A nanobody against a Dabb family protein from Brachymonas

The starting design is a 125-residue nanobody that sits against a largely helical face of its target, a Dabb family protein from Brachymonas. All structures and binding outcomes described here come from computation, and none has been measured. Residues are numbered sequentially along each chain, without an antibody numbering scheme.

Target sequence: MIKHIVIWSLHNPADAPRMKELLESCRHCVPGIITLEVGLRSDGLEANADIVLYSVFEDKAALDAYQDHPDHMAVKAKVKPMCSSRTVLDYAA

Starting design: DVQLVESGGGSVQAGGSLRLSCAASGKVFDDYAMGWFRQAPGKEREGVAAGRVSRDKAYYADSVKGRFTVSLDNAENTVYLQMNSLKPEDTALYYCAAFESPGTRSDDDEEKDYWGQGTQVTVSS

Here is the predicted structure of the unmutated complex.
Amino acid sequence: MIKHIVIWSLHNPADAPRMKELLESCRHCVPGIITLEVGLRSDGLEANADIVLYSVFEDKAALDAYQDHPDHMAVKAKVKPMCSSRTVLDYAA
Amino acid sequence: DVQLVESGGGSVQAGGSLRLSCAASGKVFDDYAMGWFRQAPGKEREGVAAGRVSRDKAYYADSVKGRFTVSLDNAENTVYLQMNSLKPEDTALYYCAAFESPGTRSDDDEEKDYWGQGTQVTVSS
Repeated sequence: MIKHIVIWSLHNPADAPRMKELLESCRHCVPGIITLEVGLRSDGLEANADIVLYSVFEDKAALDAYQDHPDHMAVKAKVKPMCSSRTVLDYAA
Repeated sequence: DVQLVESGGGSVQAGGSLRLSCAASGKVFDDYAMGWFRQAPGKEREGVAAGRVSRDKAYYADSVKGRFTVSLDNAENTVYLQMNSLKPEDTALYYCAAFESPGTRSDDDEEKDYWGQGTQVTVSS
């Protein structure tokens, strides 16, 4: 399985709910997405970033299909201007 | 830099066909994903079809599957969109785009994407 973890900070924190909605719209865009979860800041929990994608793919081919899917690319084009930083860590587990 | 020039847009009756072309000029990396996007008046831009030159594989939005076919000519740096069985809801400004691989290049975390100016497709009933 491949874990695809991305953490963003936003220029405007008010964009977080819209960005979450956009990211979640890709939940079923390709076969082999096991998990796609988007988390926001929660009251009482530490955060030095604004939004996280936690996603799990069956294999690298499923991740590649997700990355190259037009629905995902359209979402990426919309969310990229909202973000002031992006950190990614993909790993096999 | 990459410049993208779309052509082939126009007006057609429902059930008709159009073929869009997008020529890339300037420097293009082998590892670009290229595709077609559209925006109808009052709507957000949406993905239509995309593929990656190096993988010879294409993906489609559900709304166009079975009707549209994307093809890539890596020798000519050109992507095509064959649109068949056109419907009035396919009316939109169609954009060609090229996307660098996410987070895999030697450059900084910054991914570059390139967009054309768009070509209008109008489908009348």

The binder's A33, F37, A50 and F99 gather around the target's M73. On one side, R52, R55 and Y59 of the binder's CDR2 loop cover the target from D64 to H69. On the other, framework residue E44 forms salt bridges with target R18 and K78, while E111 in CDR3 reaches target K76 and K80.

The first variant is E100W, which replaces a CDR3 glutamate that only grazes target K76. It is expected to bind about as well as the starting design, which is kept. The tryptophan also just grazes K76, so its ring appears to find little to cover. Elsewhere, binder R52 loses its close fit against target D68, and binder E111 its salt bridge to K76.

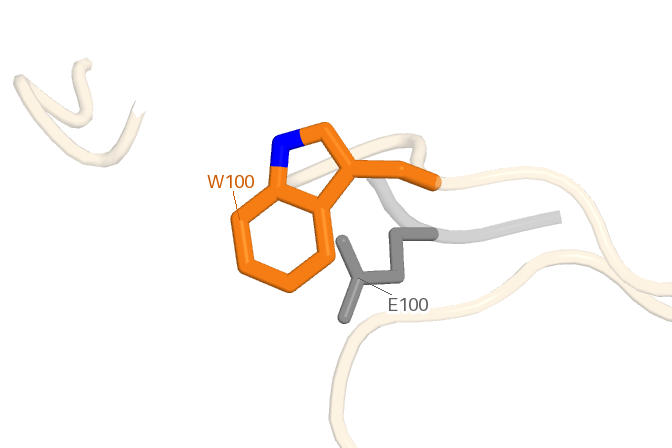
Close-up of E100W, with the old side chain gray and the new one orange; target residues are blue in close-ups, but none is near enough to be drawn here. These views use one predicted model apiece and draw its polar contacts as dashes; only those that persist from model to model count as bonds in the text.

R52N changes a CDR2 arginine that lies against target D68 and forms a salt bridge with it. Expected binding is essentially unchanged, and the starting design stays. The asparagine hardly reaches D68, while binder E111 gains a salt bridge to target R86. The arginine's charge pair may be dispensable, or the new pair may compensate for it.

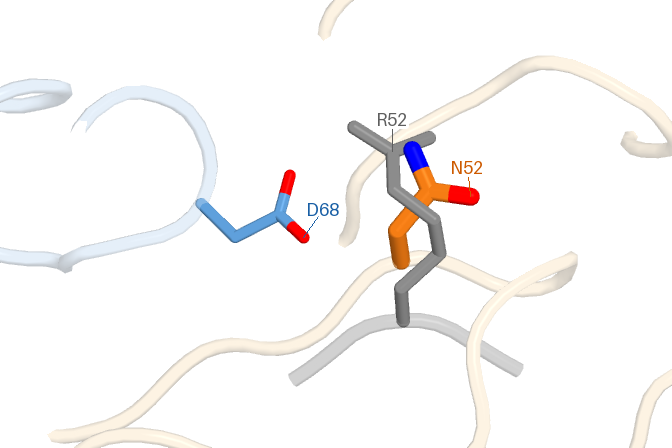
Close-up of R52N with target D68.

In Y59I, isoleucine takes the place of a CDR2 tyrosine resting on target A65, D68 and H69. This variant is expected to be a weaker binder and is dropped. Isoleucine meets the same residues and adds target P70, so a longer list of neighbors need not mean a better fit. A flat ring probably suits this surface better than a branched chain.

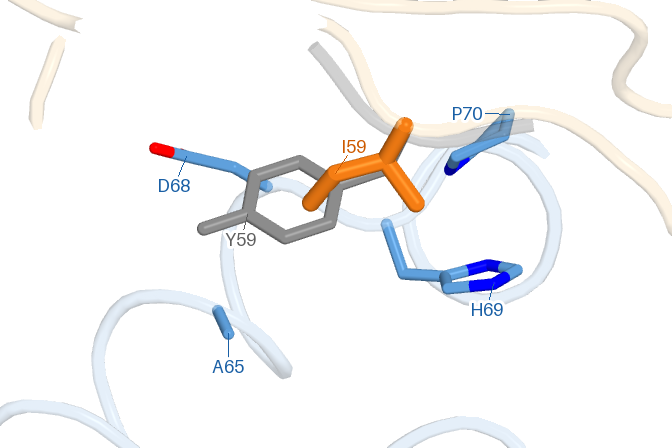
Close-up of Y59I with target A65, D68, H69 and P70.

A33I enlarges a CDR1 alanine that touches target M73. The result is expected to be a stronger binder, and it becomes the best design so far. Isoleucine reaches target D68 as well as M73, although binder A50 loses contact with the methionine. The larger nonpolar side chain likely fills space that alanine leaves open.

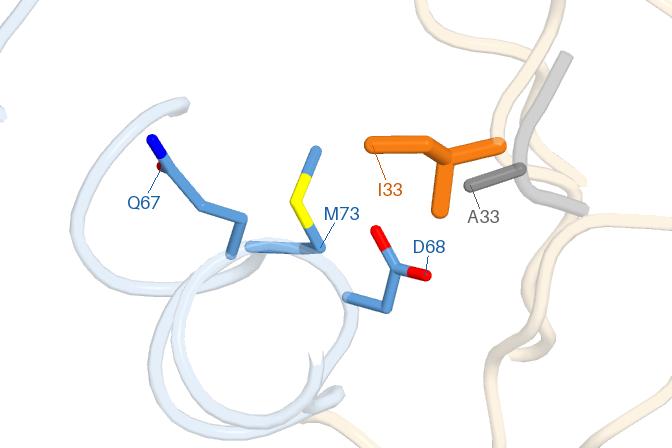
Close-up of A33I with target Q67, D68 and M73.

Next comes R55G+Y59F+P102I. Binder R55 pairs with target D64 and D68 while lying near the similarly charged K60; binder Y59 rests on target A65, D68 and H69; and P102 in CDR3 skims target K76. The combination is expected to be a weaker binder than the A33I design and is set aside. Glycine makes no lasting contact, phenylalanine keeps the tyrosine's neighbors, and I102 meets target R86. The lost salt bridges are a plausible cause, though their effect is not isolated.

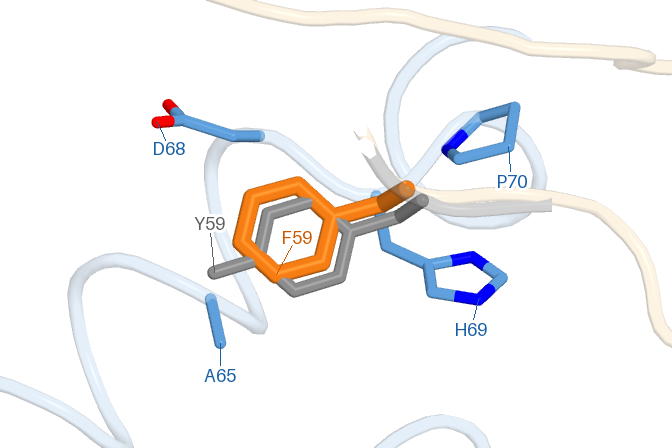
Close-up of Y59F with target A65, D68, H69 and P70.

R52Y+R55K+P102T replaces both arginines facing the target's acidic D64 and D68 patch, along with the proline near target K76. A much weaker binder is expected, so the A33I design stands. Tyrosine only brushes D68, and neither K55 nor T102 holds on to the target. Lysine thus preserves the charge without preserving the salt bridges. Leaving the patch unpaired may explain the drop, as may the ring at position 52.

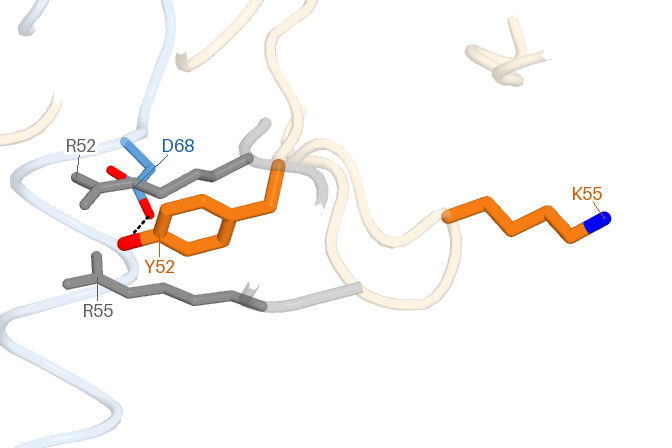
Close-up of R55K and R52Y with target D68, the old binder laid onto the new pose.

I33A+S54D+E111P alters the isoleucine on target D68 and M73, a CDR2 serine with no stable partner, and the glutamate bonded to target K76 and K80. It is expected to be a weaker binder and is not kept. Alanine scarcely reaches D68 and M73, D54 stays unengaged, and proline retains the backbone hydrogen bond to K80 but not the salt bridge to K76. Binder A50 regains M73, while binder R52 loses its salt bridge to D68. Undoing A33I probably contributes, given what that substitution does alone.

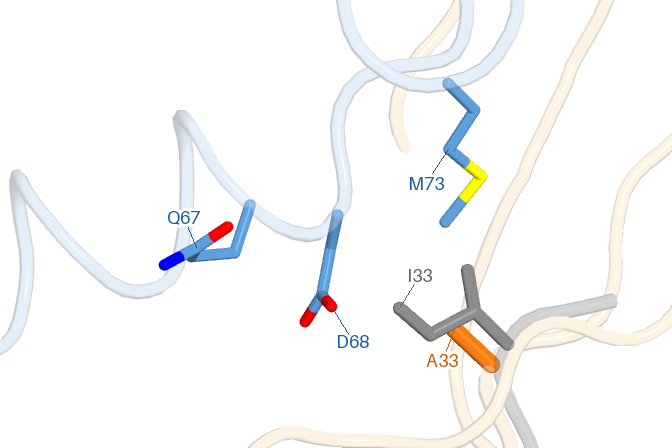
Close-up of I33A with target Q67, D68 and M73.

I33T+R52Y+R105W changes that same isoleucine, the arginine paired with target D68, and a CDR3 arginine that has no regular contact. This one is expected to be a far weaker binder, and the A33I design remains. The variant cannot be placed reliably on the target, so its contacts are unknown. It shares R52Y with an earlier large loss, which casts suspicion on that substitution without proving the case.

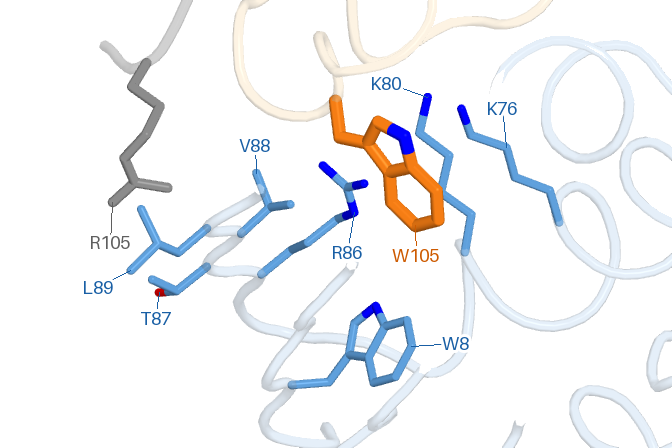
Close-up of R105W, with the variant laid onto the earlier design's pose and target residues including W8, K76, K80 and R86.

In A58R+E110D+D113E, neither A58 in CDR2 nor E110 in CDR3 starts with a consistent contact, and binder D113 just reaches target K80. The variant is expected to be a stronger binder, so all three substitutions join A33I in the best design so far. R58 and D110 remain unengaged, E113 lightly touches target K76, A77 and K80, and binder A50 returns to target M73. A longer acidic side chain may suit the nearby lysines, but these contacts do not clearly explain the gain.

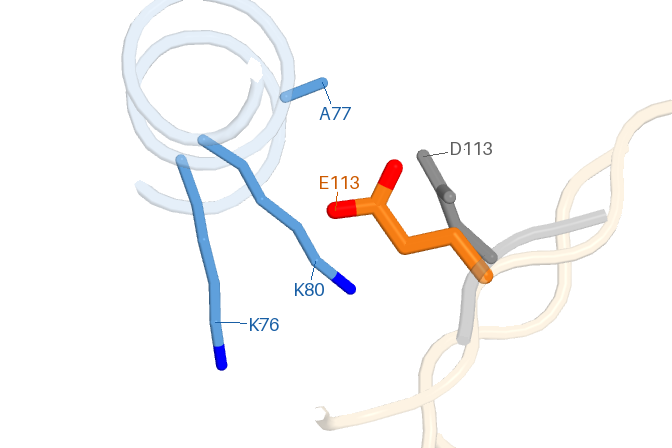
Close-up of D113E with target K76, A77 and K80.

F99Y adds a hydroxyl to the CDR3 phenylalanine now lying against target M73 and A77. The expectation is a weaker binder, and phenylalanine stays. Tyrosine keeps M73, hydrogen bonds to its backbone, and trades A77 for target K76, while binder E113 gains a salt bridge to target K80. The new polar bonds may not repay the cost of taking a hydroxyl out of water and shifting the ring.

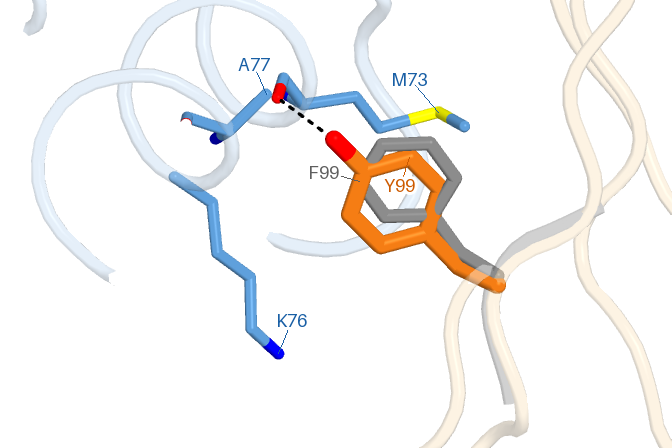
Close-up of F99Y with target M73, K76 and A77.

I33G+G35Q+F99Y changes three binder residues around target M73: I33 also meets target D68, G35 in CDR1 only skims the methionine, and F99 also meets target A77. It is expected to be a much weaker binder and is discarded. No dependable bound arrangement emerges. Removing one nonpolar side chain and adding two polar groups plausibly spoils the methionine's surroundings.

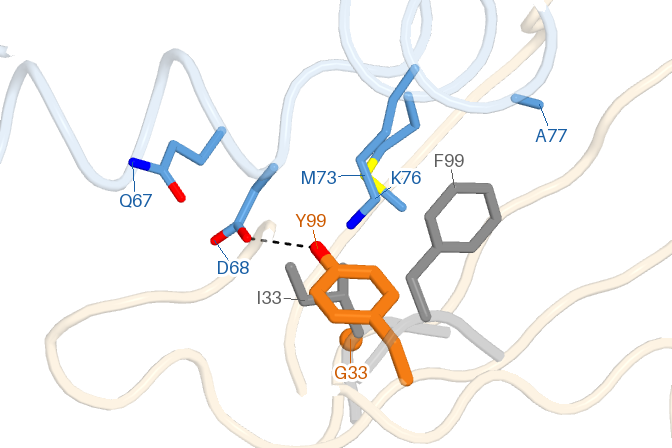
Close-up of F99Y and I33G with target Q67, D68, M73, K76 and A77.

Y59V puts valine in place of the tyrosine on target A65, D68 and H69. Compared with the best design so far, it is expected to be a far weaker binder, and tyrosine is retained. Its position on the target is too uncertain to assign contacts. Valine is branched like isoleucine but smaller, so it probably replaces even less of the ring's surface.

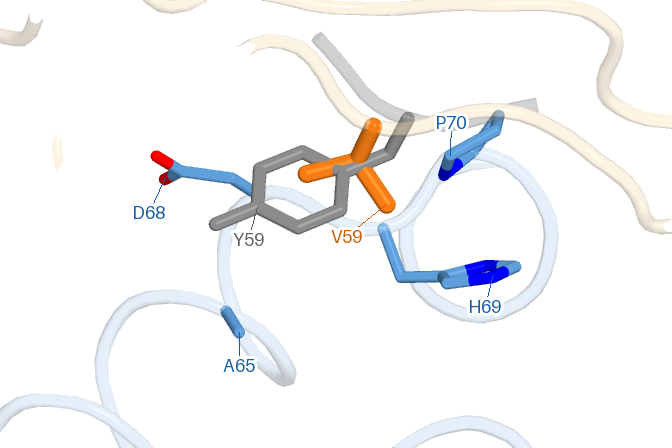
Close-up of Y59V with target A65, D68, H69 and P70.

R52F exchanges the arginine that bridges to target D68 for phenylalanine. A much weaker binder is expected here too, and arginine stays. The model settles on no trustworthy placement. Because asparagine is tolerated in the starting design, losing the charge is unlikely to be the whole reason; a rigid, nonpolar ring probably fits badly beside the aspartate.

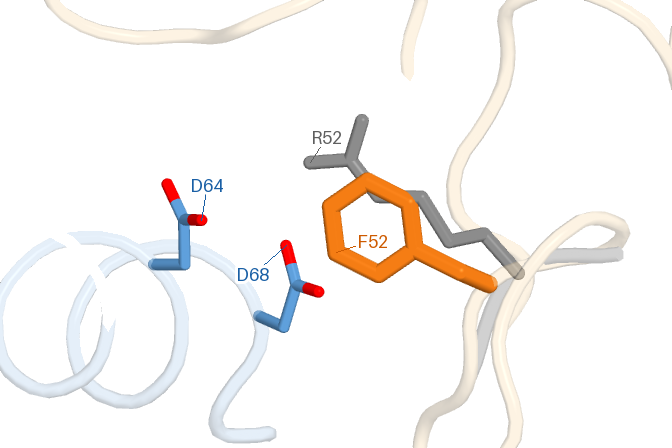
Close-up of R52F with target D64 and D68, the variant laid onto the earlier design's pose.

S101I+D109E+E111P lies entirely in CDR3. Binder S101 and D109 have no lasting contacts, while E111 bridges to target K76 and makes a backbone hydrogen bond to target K80. This variant is expected to be a stronger binder and becomes the best design so far, with all three substitutions carried forward. I101 and E109 find no regular partners, and proline keeps only the backbone bond.

Other contacts shift as well. Binder D110 now lies against target R86 in a salt bridge, and binder W115 meets target A77, while the links from binder R55 to target D68 and from binder Y60 to target H69 disappear. Proline restricts the backbone and may help position D110. However, E111P also appears in an earlier variant expected to be weaker, so it cannot be credited alone.

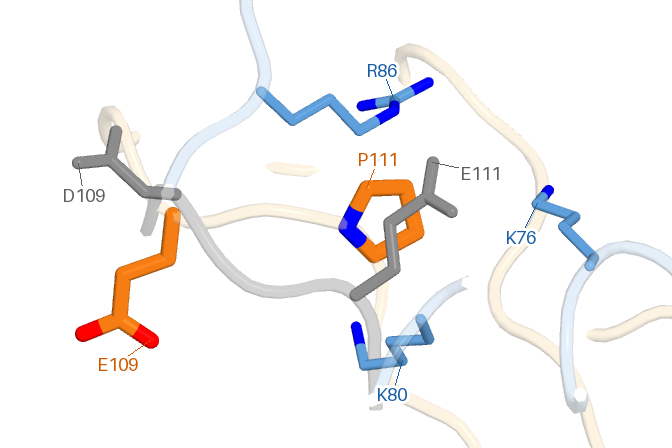
Close-up of E111P and D109E with target K76, K80 and R86.

Y59F, now by itself, removes the hydroxyl from the tyrosine on target A65, D68 and H69. It is expected to be about an equally strong binder, leaving the best design so far unchanged. Phenylalanine keeps the same neighbors. Read alongside the isoleucine and valine variants, this suggests that the ring matters and the hydroxyl adds little.

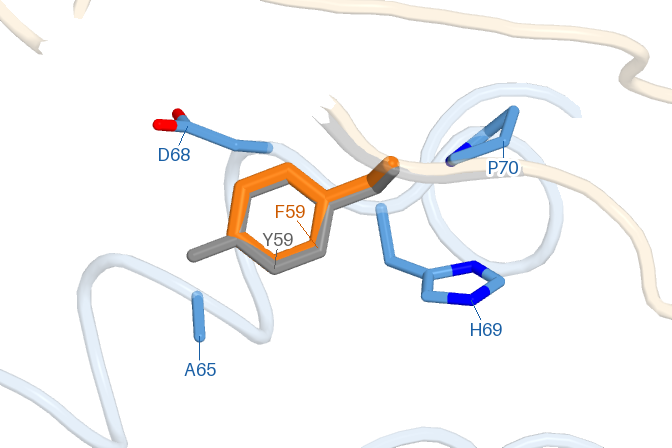
Close-up of Y59F with target A65, D68, H69 and P70.

I33A+R52D+E113L replaces the isoleucine on target D68 and M73, the arginine paired with D68, and the glutamate skimming target K76, A77 and K80. The outcome is a design expected to be a far weaker binder, and it is dropped. Without a reliable placement, only chemistry offers a guide: binder D52 could repel D68, alanine offers less nonpolar surface, and leucine removes a negative charge near the lysines.

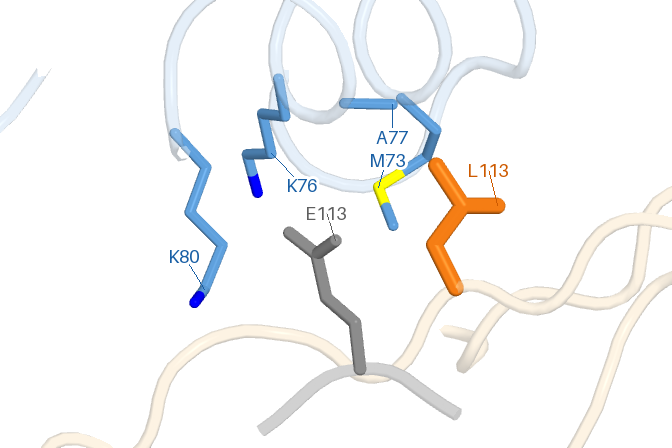
Close-up of E113L with target M73, K76, A77 and K80.

I33S+P102I+D110G changes the isoleucine on target D68 and M73, the proline now against target Q67, and the aspartate paired with target R86. It is expected to be a weaker binder and is not adopted. Serine hydrogen bonds to D68 but leaves M73, I102 has no stable contact, and glycine only brushes target K80. Binder R55 regains its bridge to D68, and binder F99 and P111 meet target A77 and R86 respectively. These gains apparently fail to offset the losses, though the three substitutions cannot be separated.

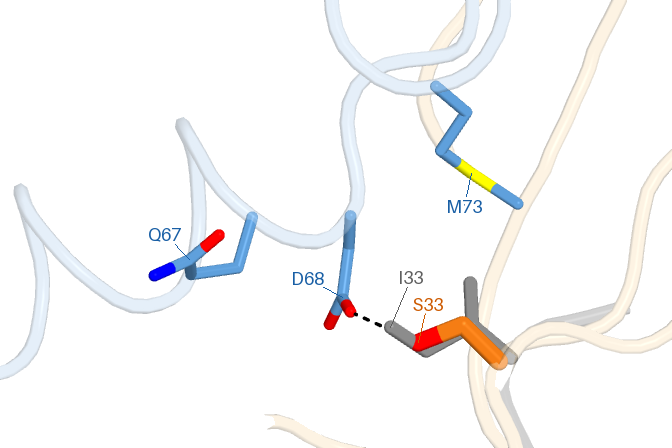
Close-up of I33S with target Q67, D68 and M73.

The best design overall is A33I+A58R+S101I+D109E+E110D+E111P+D113E. It is expected to be a much stronger binder than the starting design, and its interface is predicted with confidence.

Final design: DVQLVESGGGSVQAGGSLRLSCAASGKVFDDYIMGWFRQAPGKEREGVAAGRVSRDKRYYADSVKGRFTVSLDNAENTVYLQMNSLKPEDTALYYCAAFEIPGTRSDDEDPKEYWGQGTQVTVSS

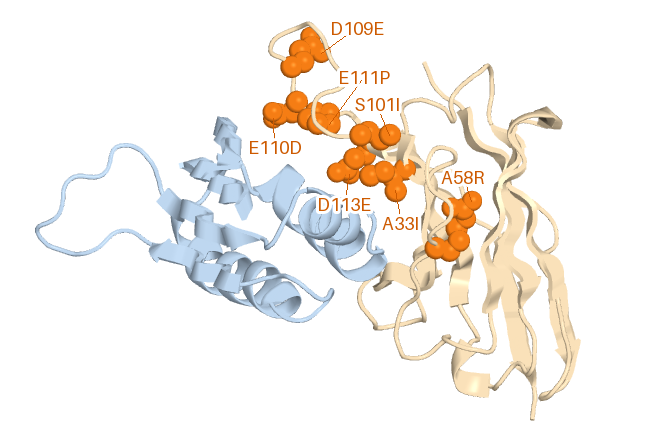
The whole final complex, with the target pale blue, the binder pale orange, and the side chains that differ from the start as orange spheres.

The predictions favor a nonpolar cradle for target M73, formed by binder I33, F37, A50 and F99. Isoleucine at 33 is the only substitution that helps when made alone, and phenylalanine is preferred to tyrosine at 99. In CDR2, they favor an aromatic ring at 59 and arginine at 52 facing target D68, with asparagine tolerated there in the starting design. Arginine at 55, facing target D64, also seems useful, though it is only ever changed in combination.

Toward the target's basic residues, the favored binder presents acidic side chains: E44 to target R18 and K78, and D110 to target R86. A backbone hydrogen bond from binder position 111 to target K80 accompanies them. Position 44 is never varied, and the CDR3 substitutions are supported only as groups. The predictions argue against small or polar residues at binder position 33, a ring or probably an acid at 52, branched aliphatic side chains at 59, and trading nonpolar fit around target M73 for an extra hydrogen bond.